A tyrosine at one end of a helical surface is the landmark of this binding site on the crAss001_48 related protein from Serratia. From there a strip of mostly hydrophobic side chains, interspersed with acidic ones, runs to a cluster of lysine and arginine. The binder is a 93-residue minibinder. Every structure here, and every gain, loss or tie, is computed rather than measured.

Target sequence: MTPLTPQEPYQLRVTDERNQLAEKLQNLKGFITGPAFKSLAQYDKTLLNLQAEVMSDYLAILNKRISRFS

Starting binder: SEPTSATIRRRARQFLSVVRKGNASPSIAFDLLEQYIHLSYALVADEDLSEETARERNAKLDEAERELKSYDPKKISRAETIGIIDKLKEILS

Co-folded model of the target and the binder:
């Protein structure tokens, strides 16, 4: 698929970083709802939820940067 | 509303303090610290920092990432985890 607007190489790298992060976050959210998560120690459950929040904040920064490319 | 970079920075420091107090499974601690390093790079790039300040923070993040990656994700100790947390909290101050 050809993009509608040309992008600088740095912009493509940020977009790829965001897409990879979004995939990893979706996988983590899926794990958190699953049976292996339920068997973890409570502190590990807390940390995985914190990881999802960190990744969401990181994604928000990347999305903001991408929105400014056009 | 969407969080600002300042809000995200403050929240990251608070969460790192939570991580510091407990005893996480090594791989969970490793992955979480790696995400905080990546978030920190993104914050440096997003904030209106002087070139000198941004370069200094990126150099400290490079050192923290190199140190983290020198550890085995399955065997990182609590002391090693705390060391990286303390570096990140200083960078995010």
């Amino acid at each position: 698929m050809t993009p509608l607007t040309p992008q600088e190489p740095y912009q493509l790298r940020v977009t790829d970083e965001r897409n990879q992060l979004a995939e990893k976050l979706q996988n983590l959210k899926g794990f958190i709802t699953g049976p292996a998560f339920k068997s973890l120690a409570q502190y590990d459950k807390t940390l995985l939820n914190l990881q999802a929040e960190v990744m969401s904040d990181y994604l928000a920064i990347l999305n903001k940067r991408i929105s400014r490319f056009s | 509303s969407e969080p600002t970079s300042a809000t995200i920075r403050r929240r990251a420091r608070q969460f790192l303090s939570v991580v510091r107090k407990g005893n996480a499974s090594p791989s969970i601690a490793f992955d979480l610290l790696e995400q905080y390093i990546h978030l920190s790079y993104a914050l440096v790039a997003d904030e209106d920092l002087s070139e000198e300040t941004a370069r200094e923070r990126n150099a400290k993040l490079d050192e923290a990432e190199r140190e983290l990656k020198s550890y085995d994700p399955k065997k990182i100790s609590r002391a090693e985890t705390i060391g990286i947390i303390d570096k990140l909290k200083e960078i995010l101050s």

The landmark is target Y43, which hydrogen bonds to the binder's backbone where the first helix turns into a loop. The binder's second helix then follows the strip past target L47, V54, Y58 and I61 to K64 and R68. Mutations are always in the binder, and each design is compared with the baseline, the best design up to that point.

What does A24P do in the loop? The modelled interaction gets weaker. Alanine rests against target Y43, and proline keeps that contact while also reaching L47. Proline restricts the backbone, however, and may shift how the helices sit: binder L39 loses target D57, and binder A42 loses target I61.

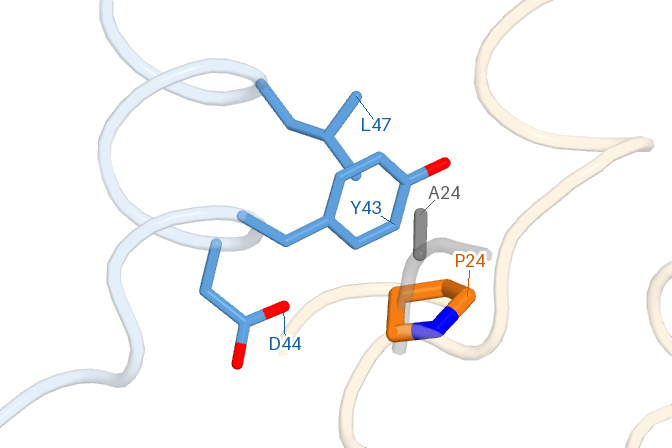
A24P is shown with the old side chain in gray, the new one in orange and target Y43, D44 and L47 in blue. Each close-up shows one of several predicted models, with close polar atoms joined by dashes; some don't hold up in repeat predictions, and the text doesn't count them.

How does D46L, on the second helix, fare? It makes the modelled interaction much weaker. Aspartate touches target I61 and forms salt bridges with K64 and R68. Leucine lies against the same residues but has no charge, which suggests that packing cannot replace the electrostatic pairing.

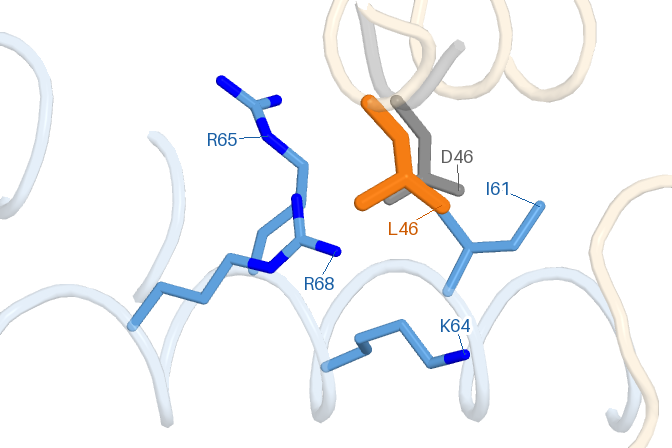
D46L is shown with target I61, K64, R65 and R68.

What happens with L32Y, earlier in that helix? The result is a weaker modelled interaction. Tyrosine keeps leucine's contacts with target L47 and Q51 and adds a hydrogen bond to Q51. Meanwhile binder V19 and G22 lose their backbone hydrogen bonds to target Y43, so making room for the ring may cost more than the new bond returns.

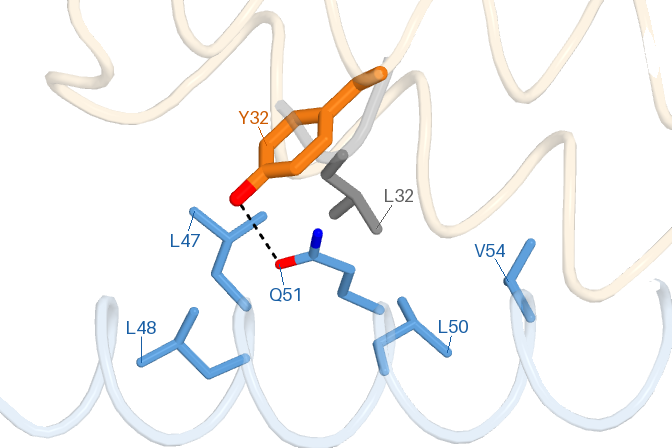
L32Y appears among target L47, L48, L50, Q51 and V54.

How does the loop respond to S25G? The modelled interaction weakens sharply. Serine hydrogen bonds to target D44 through both backbone and side chain, whereas glycine makes no lasting contact. Losing the hydroxyl and loosening the backbone probably both contribute.

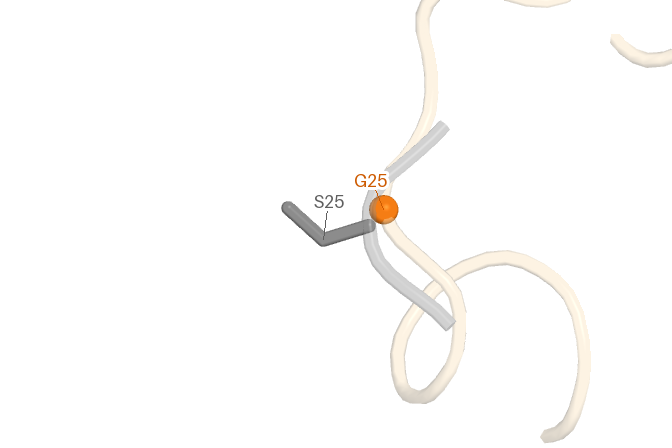
S25G is shown with the old binder laid onto the new pose.

What comes of R20E/A42E, with a mutation in each of the first two helices? Together they give a much weaker modelled interaction. Binder R20 only grazes target Y43, and its replacement has no stable partner. At position 42, alanine fits against target Y58 and I61, while glutamate trades I61 for L62 and forms a salt bridge with R65. A large charged group may suit that spot poorly despite the bridge, but the two effects cannot be separated.

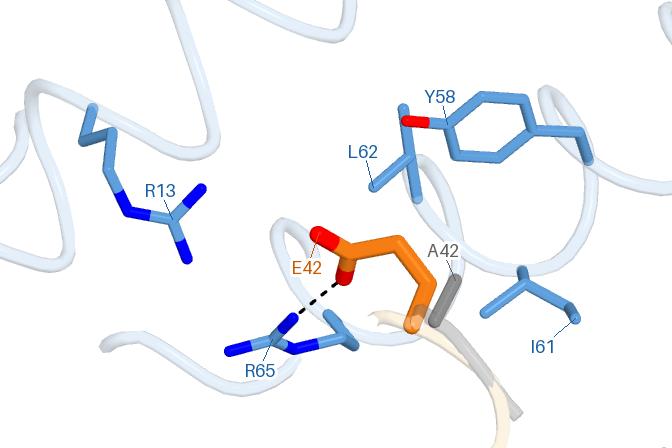
A42E is shown with target R13, Y58, I61, L62 and R65.

And I28K/L39V, both on the second helix? The modelled interaction becomes weaker. Isoleucine at 28 covers target D44, L47 and L48, all of which lysine gives up for a hydrogen bond to Q51. Leucine at 39 spans target V54, D57 and Y58, but the shorter valine reaches only Y58. Either loss of packing could be responsible.

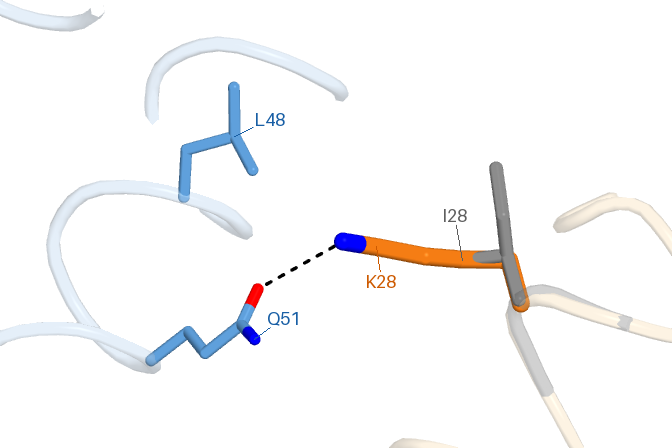
I28K appears beside target L48 and Q51, with the old binder laid onto the new pose.

Back in the loop, what does S25K do? It weakens the modelled interaction, though less than glycine does. Lysine retains the backbone hydrogen bond to target D44 and loses the one from the side chain. The order of serine, lysine and glycine suggests that each bond contributes.

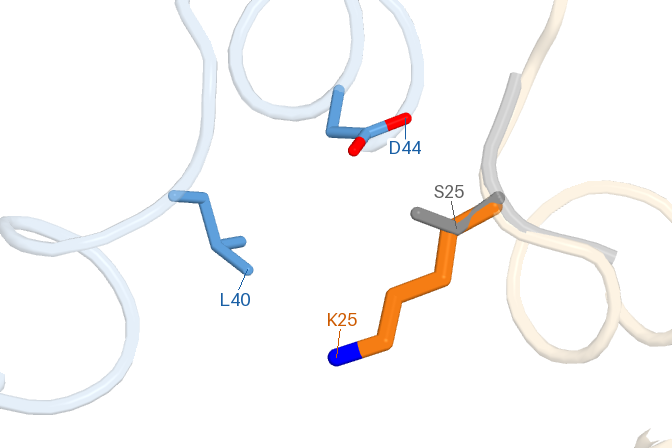
S25K is shown near target L40 and D44.

Where does D46I lead? The modelled interaction ends up far weaker. Isoleucine leans on target K64 and R68 and makes a backbone hydrogen bond to R68, but aspartate's salt bridges are gone. As with leucine, the missing negative charge is the likely cause.

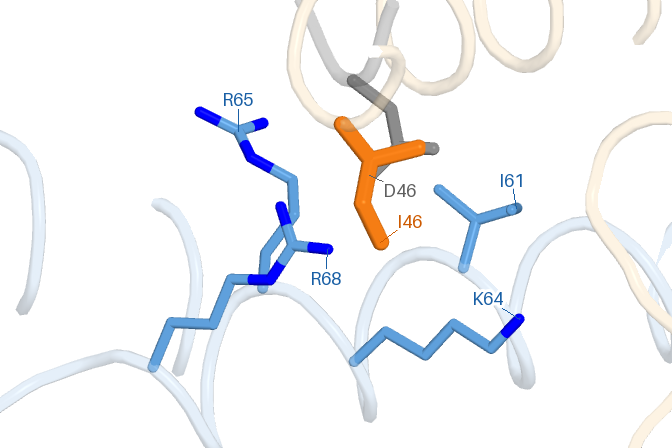
D46I is drawn with target I61, K64, R65 and R68.

What is the effect of Y36R/L43Q along the second helix? A much weaker modelled interaction follows. Tyrosine at 36 sits on target V54, while arginine finds no consistent contact. Glutamine at 43 still meets target I61, as leucine does. Both mutations put polar groups opposite hydrophobic side chains, a plausible penalty that cannot be assigned to either alone.

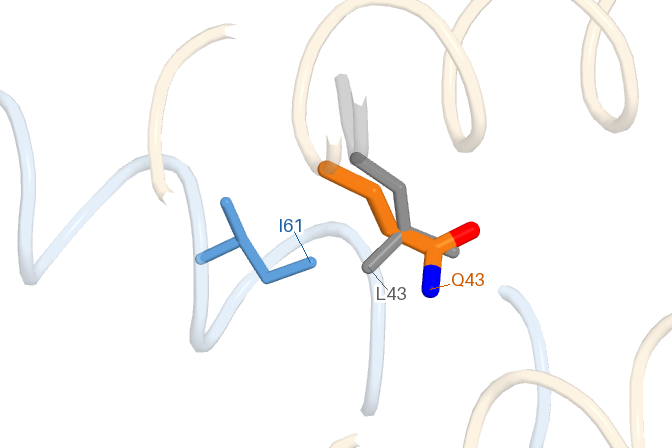
L43Q is shown next to target I61.

What does F15M do on the first helix? The modelled interaction gets stronger, and this design becomes the baseline. Methionine touches target L50 and E53 just as phenylalanine does, and binder A24 now reaches target L47. A flexible chain may settle here more easily than a rigid ring, although such similar contacts explain little.

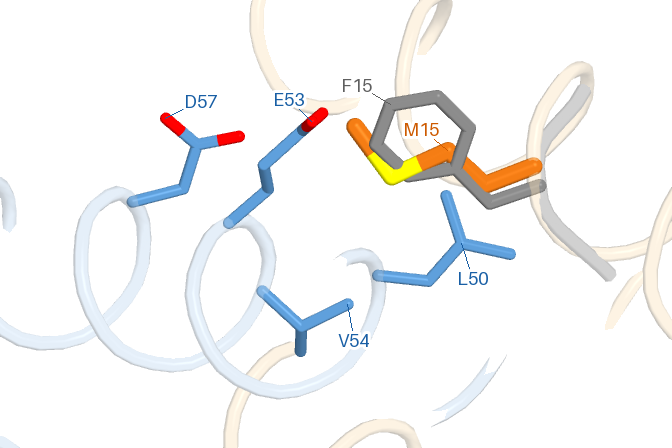
F15M appears with target L50, E53, V54 and D57.

With M15 carried forward, how does D46L/K89L compare? Its modelled interaction is weaker. Leucine at 46 spreads over target I61, K64, R65 and R68, with a backbone hydrogen bond to R68, but forfeits aspartate's salt bridges. Binder E2 picks up a salt bridge to target K64, perhaps compensating in part. Position 89, on the fourth helix, has no regular contact with the target before or after.

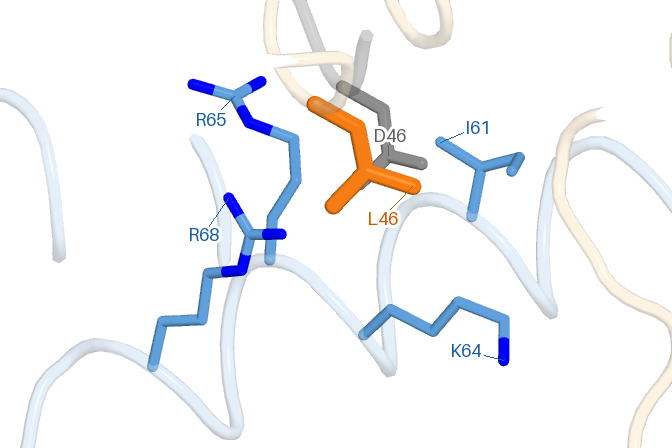
D46L is drawn among target I61, K64, R65 and R68.

What does L39V do by itself? It leaves the modelled interaction much weaker. Valine again keeps target Y58 and loses V54 and D57, and a new contact between binder M15 and target V54 does not rescue the design. With the mutation isolated, leucine's extra reach looks important.

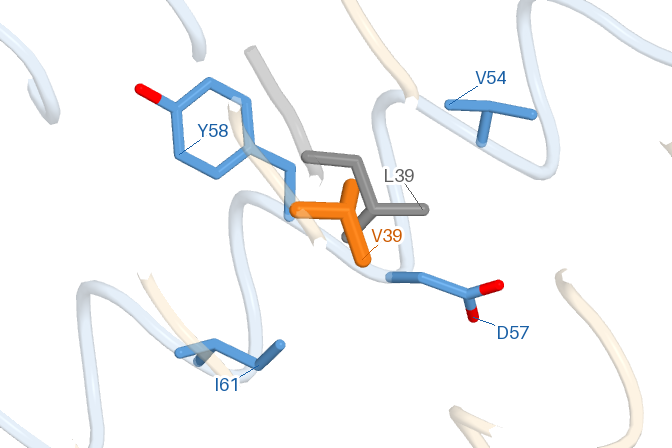
L39V is shown with target V54, D57, Y58 and I61.

And D46L alone on this baseline? The modelled interaction is far weaker. Leucine contacts target I61, K64 and R65 and has a backbone hydrogen bond to R68, again without salt bridges. The drop exceeds that of D46L/K89L, so K89L appears to soften it, presumably indirectly.

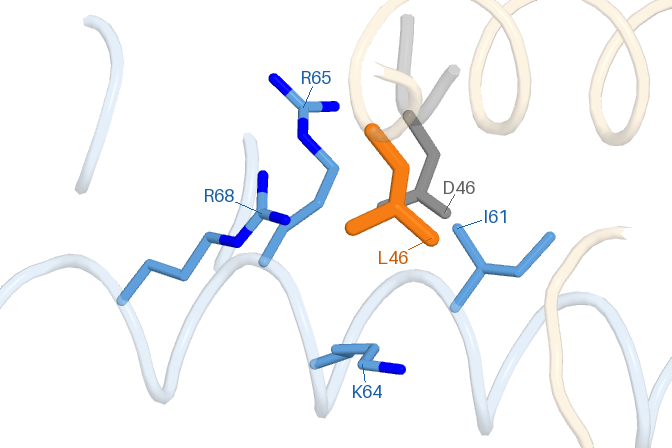
D46L appears alongside target I61, K64, R65 and R68.

How do the two behave together in L39V/D46L? The pair greatly weakens the modelled interaction. Valine holds only target Y58, and leucine at 46 touches only target R65, in place of aspartate's contacts with I61, K64 and R68. Even the distant binder S25 loses its side-chain hydrogen bond to target D44, hinting at a wider shift.

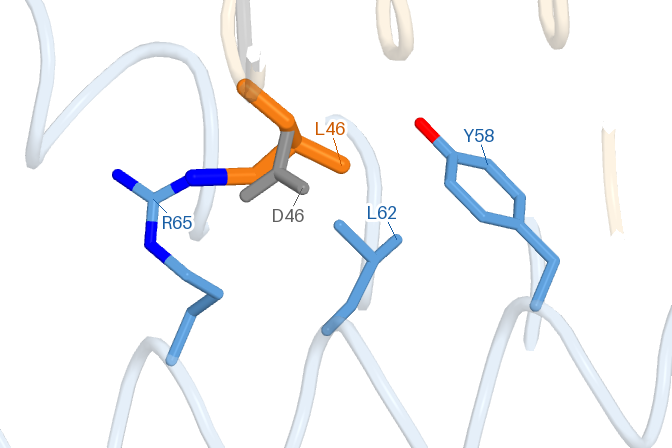
D46L is shown with target Y58, L62 and R65, with the old binder laid onto the new pose.

What about V19T/Y36L, on the first and second helices? The modelled interaction grows stronger, and both mutations join F15M in the baseline. Threonine preserves valine's backbone hydrogen bond to target Y43 and its contact with L47, while leucine takes over from tyrosine against target V54. Elsewhere, binder M15 reaches target V54 and binder A42 gains a backbone hydrogen bond to target R65. The helices may seat better, but neither mutation can be credited separately.

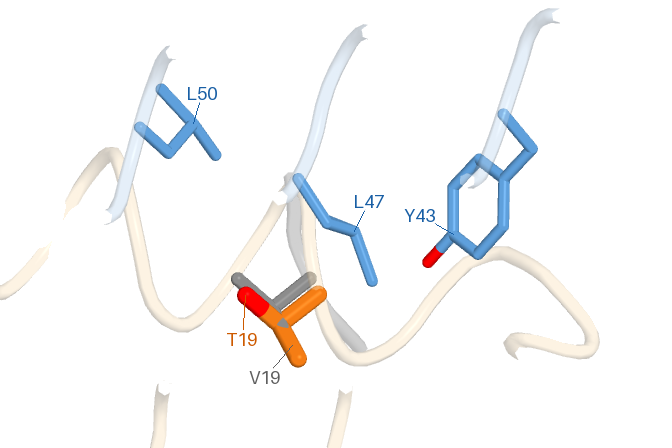
V19T is drawn with target Y43, L47 and L50.

What follows from L36H? The modelled interaction is essentially unchanged, so leucine stays. Histidine rests on target V54 as leucine does. The position seems to tolerate some polarity, and tyrosine, leucine and histidine all keep the contact that is missing in the arginine design.

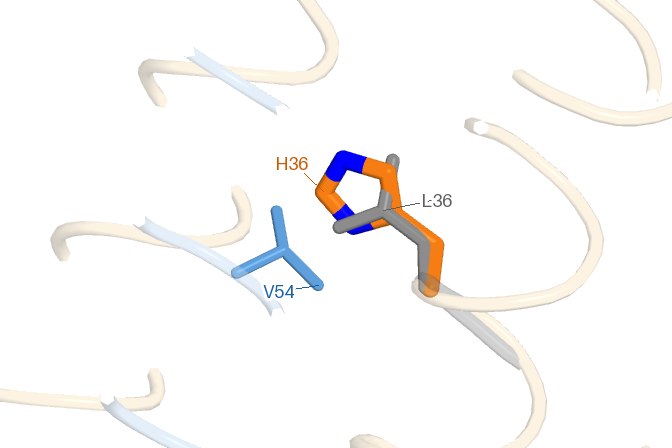
L36H is shown beside target V54.

How does D46L play out on the updated baseline? The modelled interaction again becomes much weaker. Here aspartate touches target I61 and bridges only to K64, and leucine keeps just the I61 contact. Binder A42 also loses its backbone hydrogen bond to target R65. The charge appears to matter even without a bridge to target R68.

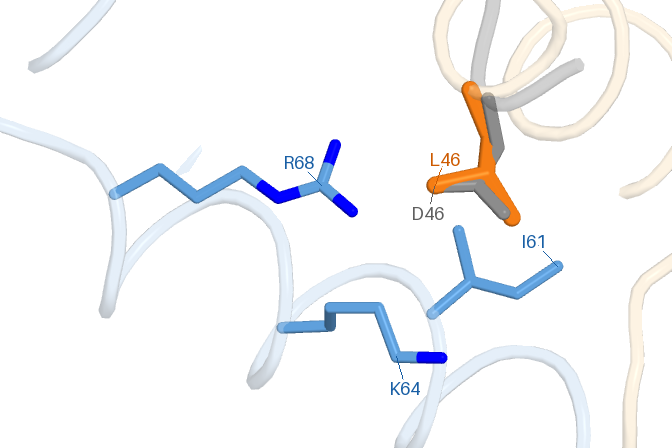
D46L is shown with target I61, K64 and R68.

What does V18G/L39E bring? It gives a far weaker modelled interaction. On the first helix, glycine keeps the backbone hydrogen bond to target Y43 but has no side chain to replace valine against L50. Glutamate at 39 retains target Y58 and loses V54 and D57. Lost packing, a less stable helix and repulsion from target D57 are all possible causes.

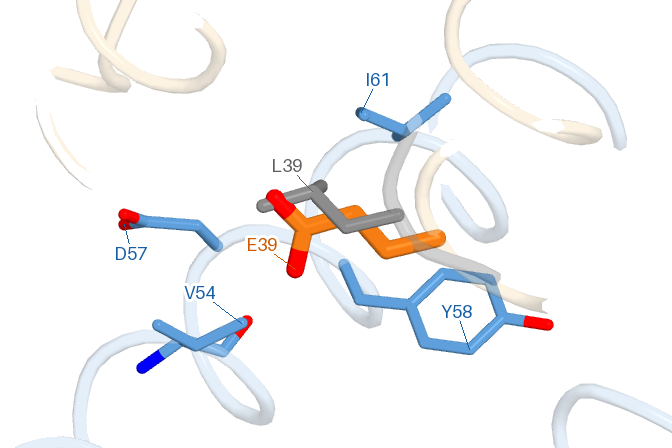
L39E appears with target V54, D57, Y58 and I61.

The best design overall is F15M/V19T/Y36L, with a confidently predicted interface and a modelled interaction much stronger than that of the starting binder.

Final binder: SEPTSATIRRRARQMLSVTRKGNASPSIAFDLLEQLIHLSYALVADEDLSEETARERNAKLDEAERELKSYDPKKISRAETIGIIDKLKEILS

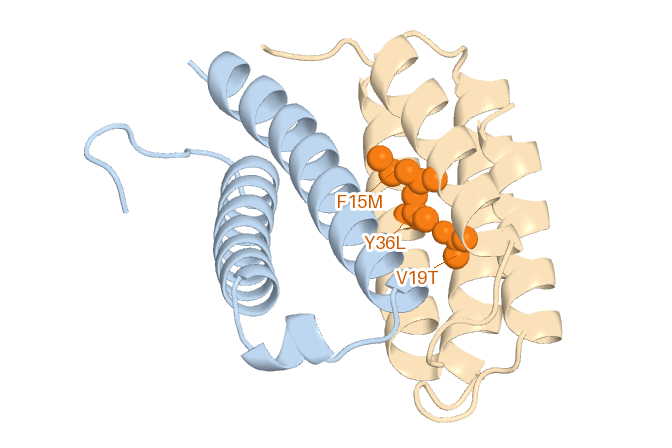
The whole final complex is shown with the target in pale blue, the binder in pale orange and the side chains that differ from the start as orange spheres.

For this target, the predictions favor a hydrophobic middle held by polar contacts at both ends. At one end, the backbone of binder residues 18, 19 and 22 hydrogen bonds to target Y43, and serine at 25 engages target D44. At the other, aspartate at 46 pairs with target K64, the preference that recurs on every baseline.

Between them, the favored binder has I28 and L32 against target L47, a leucine at 39 long enough to span target V54, D57 and Y58, and A42 and L43 against target I61. Binder I8, R11, Q35 and H38 complete the interface, with R11 bridging to target D57, though none is varied here. Methionine is preferred to phenylalanine at 15, threonine at 19 and leucine at 36 are favored as a pair, and histidine serves about as well at 36.

The predictions disfavor leucine or isoleucine at 46, valine at 39, glycine or lysine at 25, proline at 24 and tyrosine at 32. They also argue against new charges along the hydrophobic strip, although that evidence comes only from paired mutations. In these models, an added hydrogen bond or salt bridge does not pay when it displaces the contacts already holding the binder in place.